The target is a DUF1801 domain-containing protein from Leptospira ognonensis, possibly just one domain of it, and the binder is a 68-residue minibinder.

Target sequence: MHKQTKMDLQNPMVAEVYFNYPVAIREKLLQLRALVLLVARQTEGVGRIEEGLRWGEPSFLTTESKSGSTIRVHTVKNHPNQYAMYFNCKTDLINRFHQKYPTKLKFSGNRAILFELDEEIPLEIVKECITEALTYNLKKSKK

Starting design: MVEYSEDEIFQLYAKGQFAIMSEVSKGRTYTEDEVVAEMRKYFPGNEEAARKSAKRLMAFLRRLAAAQ

Structure prediction before any mutation:
Amino acid sequence: MHKQTKMDLQNPMVAEVYFNYPVAIREKLLQLRALVLLVARQTEGVGRIEEGLRWGEPSFLTTESKSGSTIRVHTVKNHPNQYAMYFNCKTDLINRFHQKYPTKLKFSGNRAILFELDEEIPLEIVKECITEALTYNLKKSKK
Amino acid sequence: MVEYSEDEIFQLYAKGQFAIMSEVSKGRTYTEDEVVAEMRKYFPGNEEAARKSAKRLMAFLRRLAAAQ
């Protein structure tokens, strides 16, 4: 019996989801993917990222190190020219980002940073937001 | 010259983007010539489409490098 490796099965499922997005959205979501993976590689304590699907949406988990909170990327319902990076609503991450970048980022509730297809991703700012999410449990003080 | 529709160009671009960015995420850097060489694999018979696609991706890679 021919079995694909664990990485092949995991990669094809996630890759398929990316390739099913509308093409302009796909390009931007792949840019966000690259940014998450690069920040993880460059940030001490994060280690390997597990890419998976949550509710069918590409997700990035720190399952090995447990350093951070889950990041997801996806479209925005009823807004075909937007896409988003989603964060766990039980964290204070969006509140932190809103205080730090009130005019340079757009937000949806306590869940998401919103992006427009016709704008460039503000790479430095978004890298900082990704870093905060991926190290969320490292930066929390023990009480 | 093999002609690709606009939709086909975007689909083929995304395959090259995925491949290159997966390597970049592992720490690889690319010269513009290397990005062009990779894109040619996805645009057989159309050098112009490969080069335009490579320039598009290279613009992002330069922004990414500047943000590191």
């Amino acid at each position: 019996m021919h079995k694909q490796t664990k990485m092949d099965l995991q990669n094809p499922m996630v890759a398929e989801v990316y390739f099913n997005y509308p093409v302009a959205i796909r390009e931007k979501l792949l840019q966000l993917r690259a940014l998450v993976l690069l920040v993880a590689r460059q940030t001490e304590g994060v280690g390997r990222i597990e890419e998976g699907l949550r509710w069918g949406e590409p997700s990035f988990l720190t399952t090995e190190s447990k350093s951070g909170s889950t990041i997801r990327v996806h479209t925005v319902k009823n807004h075909p020219n937007q896409y988003a990076m989603y964060f766990n609503c039980k964290t204070d991450l969006i509140n932190r980002f809103h205080q730090k970048y009130p005019t340079k980022l757009k937000f949806s509730g306590n869940r998401a940073i919103l992006f427009e297809l016709d704008e460039e991703i503000p790479l430095e700012i978004v890298k900082e937001c990704i870093t905060e999410a991926l190290t969320y449990n490292l930066k929390k003080s023990k009480k | 010259m093999v002609e690709y529709s606009e939709d086909e160009i975007f689909q083929l671009y995304a395959k090259g983007q995925f491949a290159i960015m997966s390597e970049v995420s592992k720490g690889r850097t690319y010269t513009e010539d290397e990005v062009v060489a990779e894109m040619r694999k996805y645009f057989p018979g159309n050098e112009e489409a490969a080069r335009k696609s490579a320039k598009r991706l290279m613009a992002f890679l330069r922004r990414l490098a500047a943000a590191q």

All structures and binding effects here are computed predictions, not laboratory measurements.

The starting design lays its first and third helices against a helical face of the target. On the first helix, Phe10 meets target Val23, Phe18 lies among target Ala15, Phe19, Leu30 and Arg33, and Gln11 and Ser22 hydrogen-bond to target Arg26 and Arg33, respectively. On the third, Arg56 pairs with target Glu27, while Phe60, Arg63 and Ala67 gather around target Leu123. Each mutant is made from the best design so far, called the parent, and compared with it. Edits always refer to binder residues.

Problem: Lys15, on the first helix, rests against target Phe19. Does the Lys15Arg mutant show enhanced predicted affinity over the parent?

Solution: Yes, enhanced, and it becomes the parent. Arg15 keeps the Phe19 contact and adds a salt bridge to target Glu16, plausibly helped by arginine's longer reach. The binder also shifts, giving up some contact with target Glu27, so the bridge may not be the whole explanation.

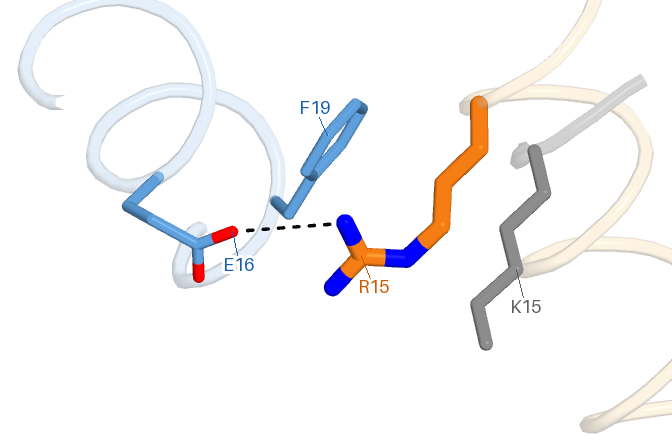
Lys15Arg beside target Glu16 and Phe19, with the old side chain gray, the new one orange and target residues blue. Dashes in these pictures mark polar contacts in a single prediction; the text follows the consensus of the predictions, so the two can differ.

Problem: Ser22 hydrogen-bonds to target Arg33, and the backbone of loop residue Arg28 to target Arg41. What is the net predicted effect on binding of Ser22Val/Arg28Lys?

Solution: A large net loss. Val22 only grazes target Leu9 and Arg33, Lys28 finds no lasting partner, and the binder moves. Valine has no hydroxyl to offer Arg33, which may matter, but either edit could be responsible.

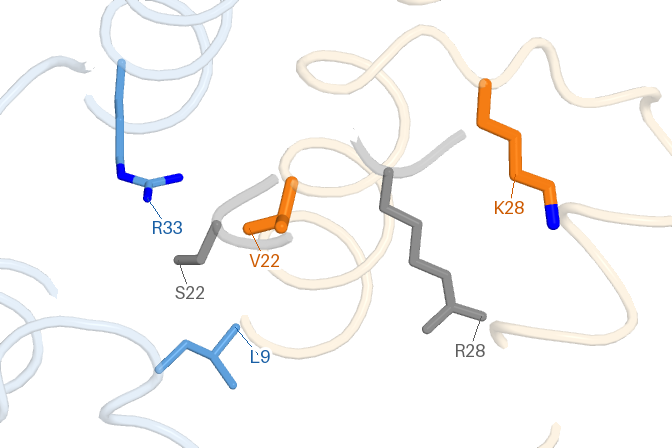
Ser22Val/Arg28Lys, with target Leu9 and Arg33.

Problem: Gln68, at the binder's C-terminus, brushes target Glu124 and Glu128. What is Gln68Asp likely to do to binding?

Solution: Likely diminish it. Asp68 forms a salt bridge with target Lys127, but also brings negative charge toward the two glutamates. Their repulsion may outweigh the new pairing.

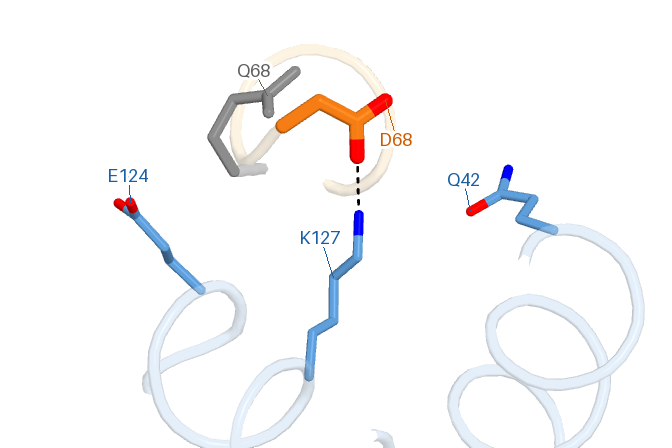
Gln68Asp, with target Gln42, Glu124 and Lys127.

Problem: Gly27, in the loop after the first helix, makes slight contact with target Arg41. Is Gly27Ala predicted to help or hurt?

Solution: It hurts. Ala27 is just as marginal a contact, while binder Val24 and the Arg28 backbone lose their hold on Arg41. Glycine allows backbone angles that other residues resist, and this loop may depend on them.

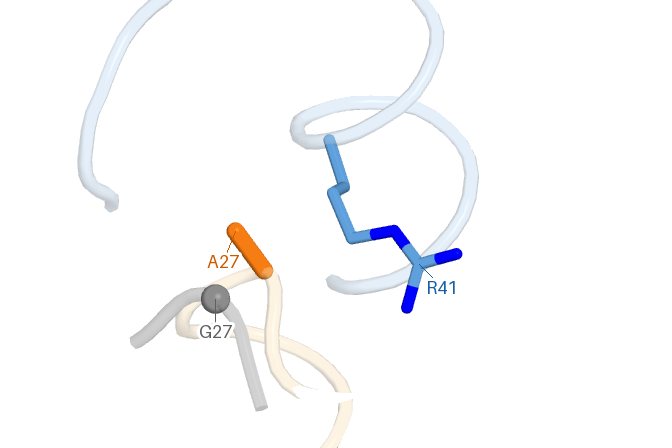
Gly27Ala beside target Arg41.

Problem: On the third helix, Arg63 leans on target Leu123. Ala67 touches target Leu123 and Glu124, and its backbone hydrogen-bonds to target Lys127. Is Arg63Val/Ala67Leu predicted to be worse at binding than the parent?

Solution: No, it is better, and both edits are carried forward. Val63 only skims Leu123, whereas Leu67 lies against Leu123, Glu124 and Lys127. Backbone hydrogen bonds to Lys127 are lost, but leucine's larger nonpolar surface may more than compensate. Neither edit is tested alone.

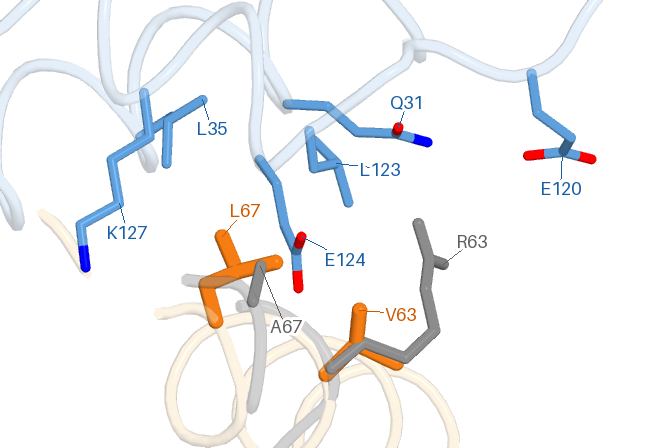
Arg63Val/Ala67Leu, with target Gln31, Leu35, Glu120, Leu123, Glu124 and Lys127.

Problem: On the first helix, Ala14 sits against target Phe19 and Arg26, and Ser25 against target Leu37. Is Ala14Thr/Ser25Val expected to be affinity-enhancing or affinity-reducing?

Solution: Expected to be enhancing, and this mutant is the new parent. Thr14 hydrogen-bonds to Arg26 and touches target Glu27, while Val25 nestles among target Ala34, Leu37 and Leu38. The binder shifts, and its Arg15 loses the salt bridge to target Glu16. A hydroxyl beside arginine and a nonpolar group among leucines both make chemical sense, though their contributions cannot be separated.

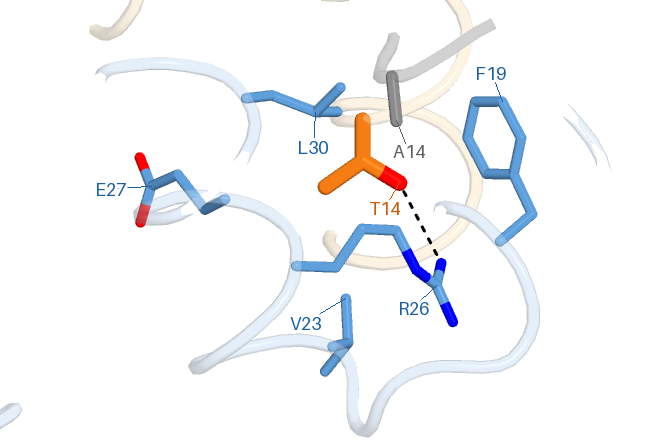
Ala14Thr, with target Phe19, Val23, Arg26, Glu27 and Leu30.

Problem: Phe60, on the third helix, spans target Gln31 and Leu123. Does the Phe60Leu mutant show enhanced predicted affinity?

Solution: No, it is greatly diminished. Leu60 touches Gln31 and target Ala34 but no longer Leu123. The binder moves, and its Gln11 loses the hydrogen bond to target Arg26. The aromatic ring probably bridges a gap that leucine cannot.

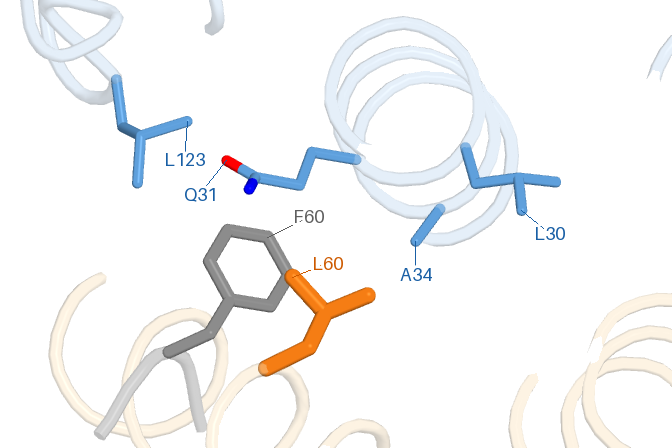
Phe60Leu, with target Leu30, Gln31, Ala34 and Leu123.

Problem: Phe18 is surrounded by target Ala15, Phe19, Leu30 and Arg33, and Leu67 covers target Leu123 and Glu124. What is the net predicted effect on binding of Phe18Arg/Leu67Lys?

Solution: A large net loss, with no reliable placement of the binder, so new contacts cannot be read. Both edits put charge where a nonpolar side chain was. Arg18 seems especially ill suited to a greasy pocket bordered by another arginine, but the blame cannot be assigned.

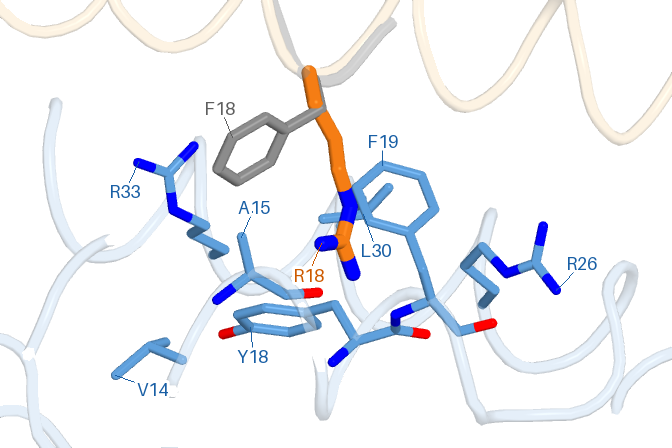
Phe18Arg laid onto the parent's pose, with target Val14, Ala15, Tyr18, Phe19, Arg26, Leu30 and Arg33.

Problem: Thr14 hydrogen-bonds to target Arg26 and touches target Glu27, while Gly27 lies lightly against target Arg41. What is Thr14Trp/Gly27Tyr likely to do to binding?

Solution: Likely diminish it severely, and no trustworthy binding arrangement emerges. Tryptophan may be too bulky for position 14, and tyrosine removes a glycine where even alanine is unfavorable.

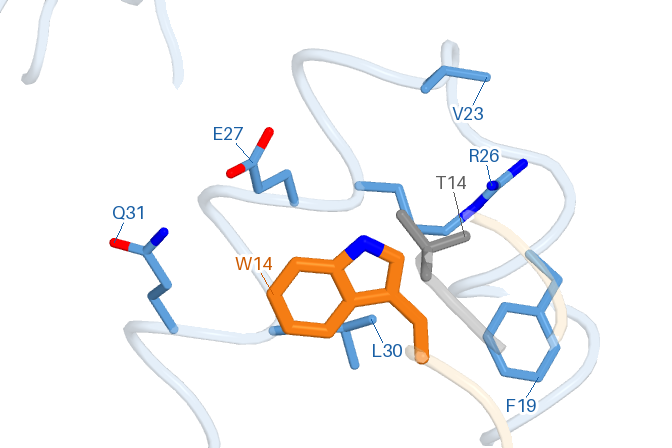
Thr14Trp, with target Phe19, Val23, Arg26, Glu27, Leu30 and Gln31.

Problem: On the first helix, Asp7 grazes target Val23. Gln17 lies against target Glu27 and Leu30 and hydrogen-bonds to the Glu27 backbone. Is Asp7Asn/Gln17His predicted to help or hurt?

Solution: It hurts badly. Asn7 merely brushes target Arg26, His17 keeps only Leu30, and the binder shifts. The stiffer histidine may be unable to reach the backbone as glutamine does, though the edit at position 7 could also contribute.

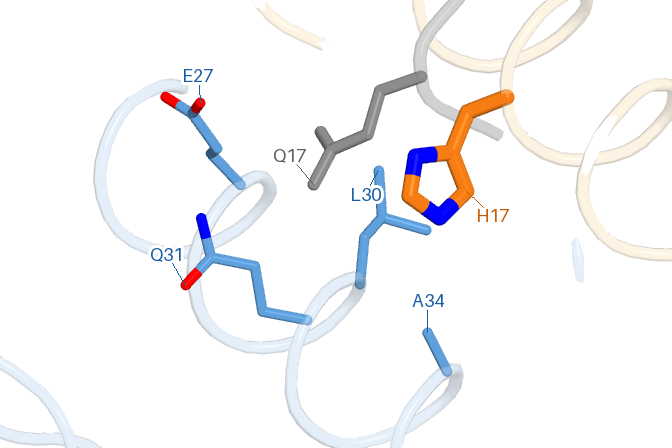
Gln17His, with target Glu27, Leu30, Gln31 and Ala34.

Problem: Tyr13, on the first helix, rests on target Glu27, and Val25 sits among target Ala34, Leu37 and Leu38. Is Tyr13Phe/Val25Ile predicted to be worse at binding than the parent?

Solution: Yes, far worse, and the binder's position becomes uncertain. The edits look mild, removing a hydroxyl and adding a carbon. Position 25 may have little spare room, or the hydroxyl may be useful near Glu27, but no contacts are available to settle it.

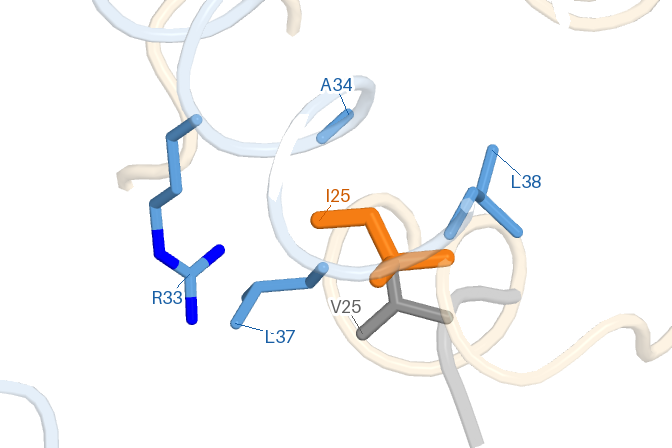
Val25Ile laid onto the parent's pose, with target Arg33, Ala34, Leu37 and Leu38.

Problem: The parent still has Tyr13 on target Glu27 and Val25 in the patch around target Leu37. Is Tyr13His/Val25Gln expected to be affinity-enhancing or affinity-reducing?

Solution: Expected to be strongly reducing, again without a dependable pose. Glutamine brings a longer, polar side chain to a nonpolar patch, and histidine offers Glu27 a smaller ring. Either could be costly.

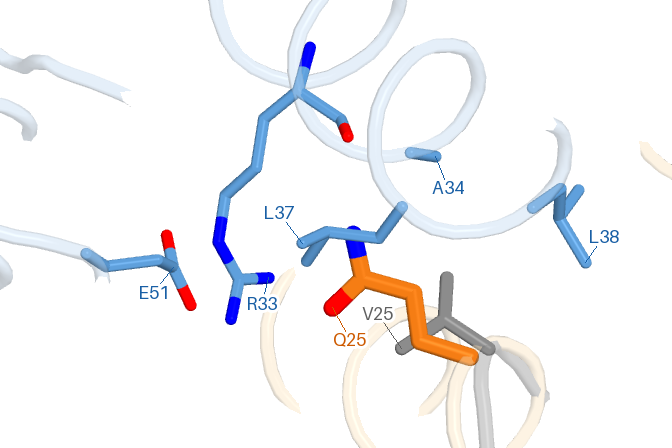
Val25Gln laid onto the parent's pose, with target Arg33, Ala34, Leu37, Leu38 and Glu51.

Problem: Thr14 sits against target Arg26 and Glu27, hydrogen-bonding to the arginine. Does the Thr14Gln mutant show enhanced predicted affinity?

Solution: No, it is sharply diminished. Gln14 itself is well connected, touching target Phe19 and Leu30 and hydrogen-bonding to Arg26, Glu27 and the target Val23 backbone. However, binder Phe10 loses target Ala24, Tyr13 loses Glu27, and Gln17 loses its hydrogen bond. The longer side chain seems to make its contacts at its neighbors' expense.

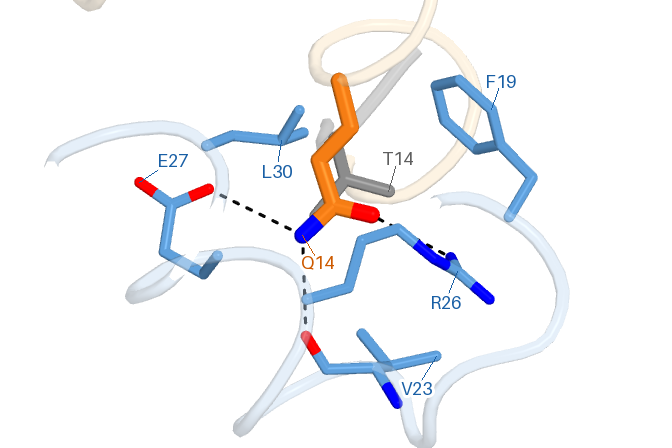
Thr14Gln, with target Phe19, Val23, Arg26, Glu27 and Leu30.

Problem: Phe10 covers target Val23, Ala24 and Glu27, and Val63 touches target Leu123. What is the net predicted effect on binding of Phe10Met/Val63Arg?

Solution: Essentially no net effect, so the parent stays. Met10 keeps Val23 and Glu27 but loses Ala24. The restored Arg63 touches Leu123, forms a salt bridge with target Glu120 and hydrogen-bonds to the target Ile121 backbone. Both edits may be neutral, or a loss at one may cancel a gain at the other.

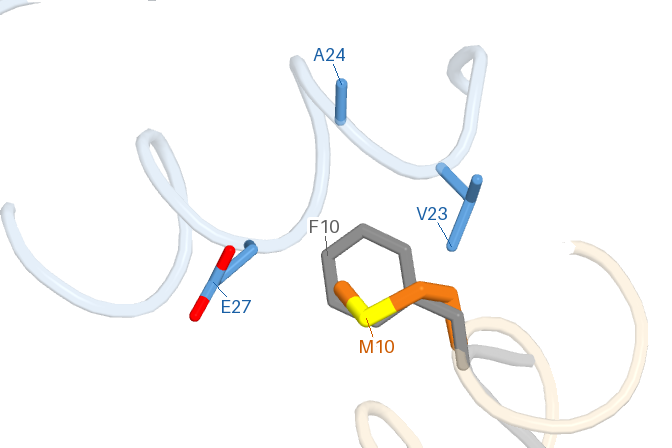
Phe10Met, with target Val23, Ala24 and Glu27.

Problem: Val25 contacts target Ala34, Leu37 and Leu38. What is Val25Met likely to do to binding?

Solution: Likely diminish it greatly. Met25 retains only Leu37, and farther along the helix binder Tyr13 and Gln17 loosen their hold on target Glu27. Methionine is nonpolar too, so the patch appears to favor valine's compact shape. That also fits the isoleucine and glutamine mutants.

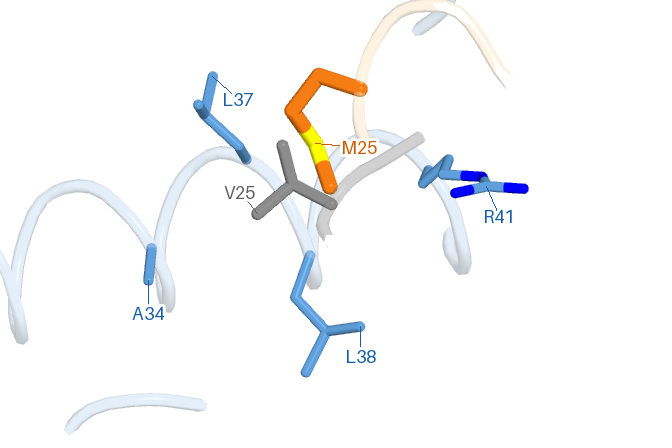
Val25Met, with target Ala34, Leu37, Leu38 and Arg41.

Problem: Arg56, on the third helix, forms a salt bridge with target Glu27. Is Arg56Phe predicted to help or hurt?

Solution: It hurts a great deal. Phe56 hardly reaches Glu27, and binder Tyr13 loses contact with that residue too. The likely cost is leaving the carboxylate without its positive partner.

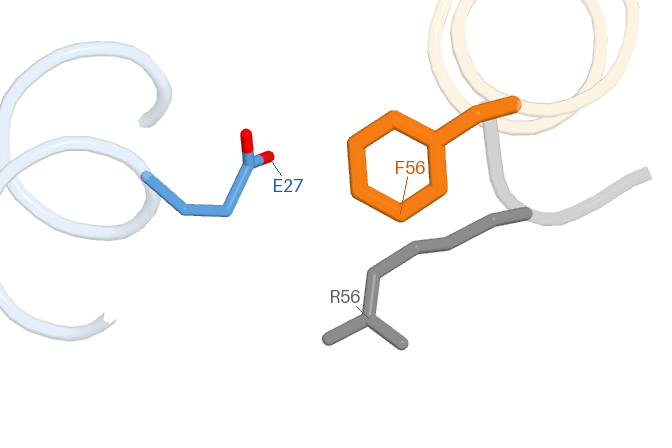
Arg56Phe beside target Glu27.

Problem: Gln17 touches target Leu30 and hydrogen-bonds to the backbone of target Glu27, while Gly27 of the binder skims target Arg41. Is Gln17Phe/Gly27Trp predicted to be worse at binding than the parent?

Solution: Yes, much worse, with no credible pose. Phenylalanine cannot supply the side-chain hydrogen bond, and tryptophan may strain the loop. The other mutants at both positions also fare poorly, so either edit is suspect.

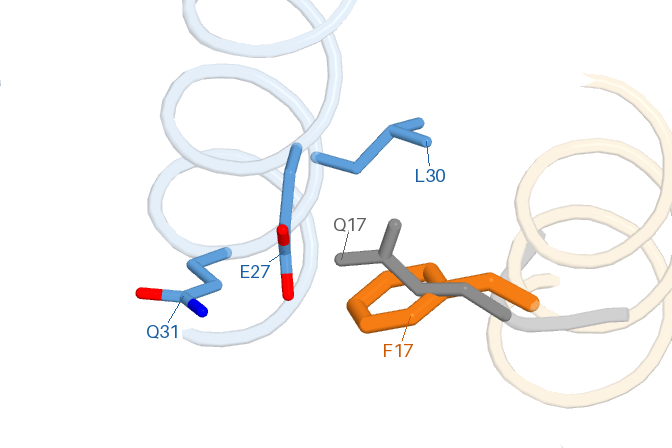
Gln17Phe, with target Glu27, Leu30 and Gln31.

Problem: Arg56 is paired by charge with target Glu27. Is Arg56Asn expected to be affinity-enhancing or affinity-reducing?

Solution: Expected to be strongly reducing. Asn56 makes no stable contact with the target, and binder Val63 loses target Leu123. Since polar asparagine and aromatic phenylalanine both fall short, this position probably needs arginine's charge and reach.

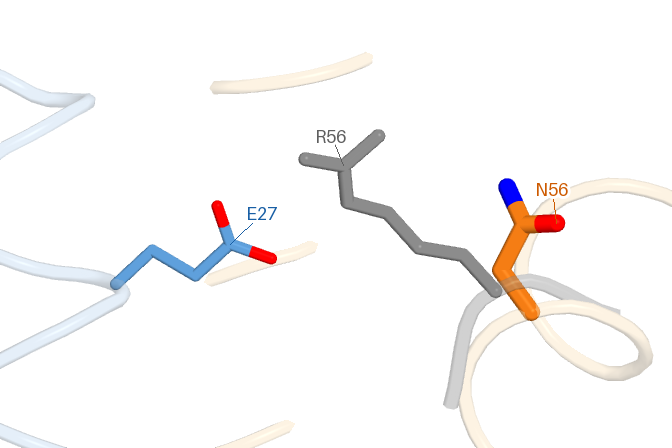
Arg56Asn beside target Glu27.

The best design overall is the one reached with Ala14Thr/Ser25Val, which differs from the start by Ala14Thr/Lys15Arg/Ser25Val/Arg63Val/Ala67Leu. It is predicted to bind far better than the starting design, and its interface is modelled with confidence.

Final design: MVEYSEDEIFQLYTRGQFAIMSEVVKGRTYTEDEVVAEMRKYFPGNEEAARKSAKRLMAFLRVLAALQ

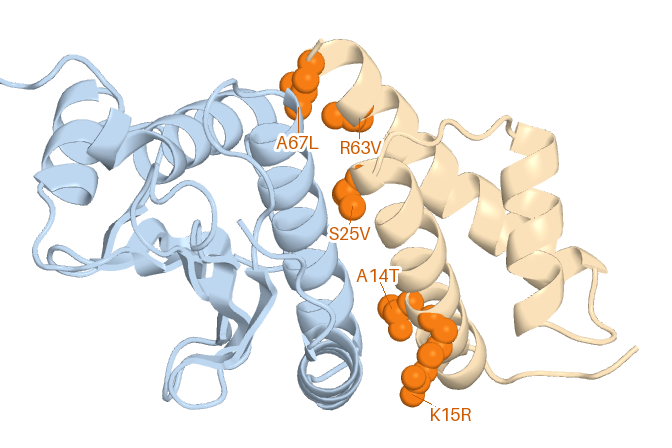
The whole final complex, with the target pale blue, the binder pale orange and side chains that differ from the start as orange spheres.

The predictions favor a binder that covers this target's nonpolar patches with closely fitted side chains. That means Phe18 by target Phe19 and Leu30, a compact Val25 among target Ala34, Leu37 and Leu38, and an aromatic Phe60 between target Gln31 and Leu123, with Leu67 also covering Leu123. For polar partners they favor Arg56 opposite target Glu27, a small residue such as Thr14 by target Arg26, Gln17 at the target Glu27 backbone and Ser22 by target Arg33. Arginine is preferred to lysine at position 15, and positions 10 and 63 may allow some latitude. The evidence for positions 10, 17, 18, 22, 63 and 67 comes only from paired edits, so it is less certain.

The predictions disfavor long side chains at binder positions 14 and 25, a smaller one at 60, loss of the charge at 56, replacement of the loop's Gly27, and an acidic residue at 68. An added salt bridge or hydrogen bond appears worthwhile only when it suits the surrounding charges and leaves the rest of the helix well seated.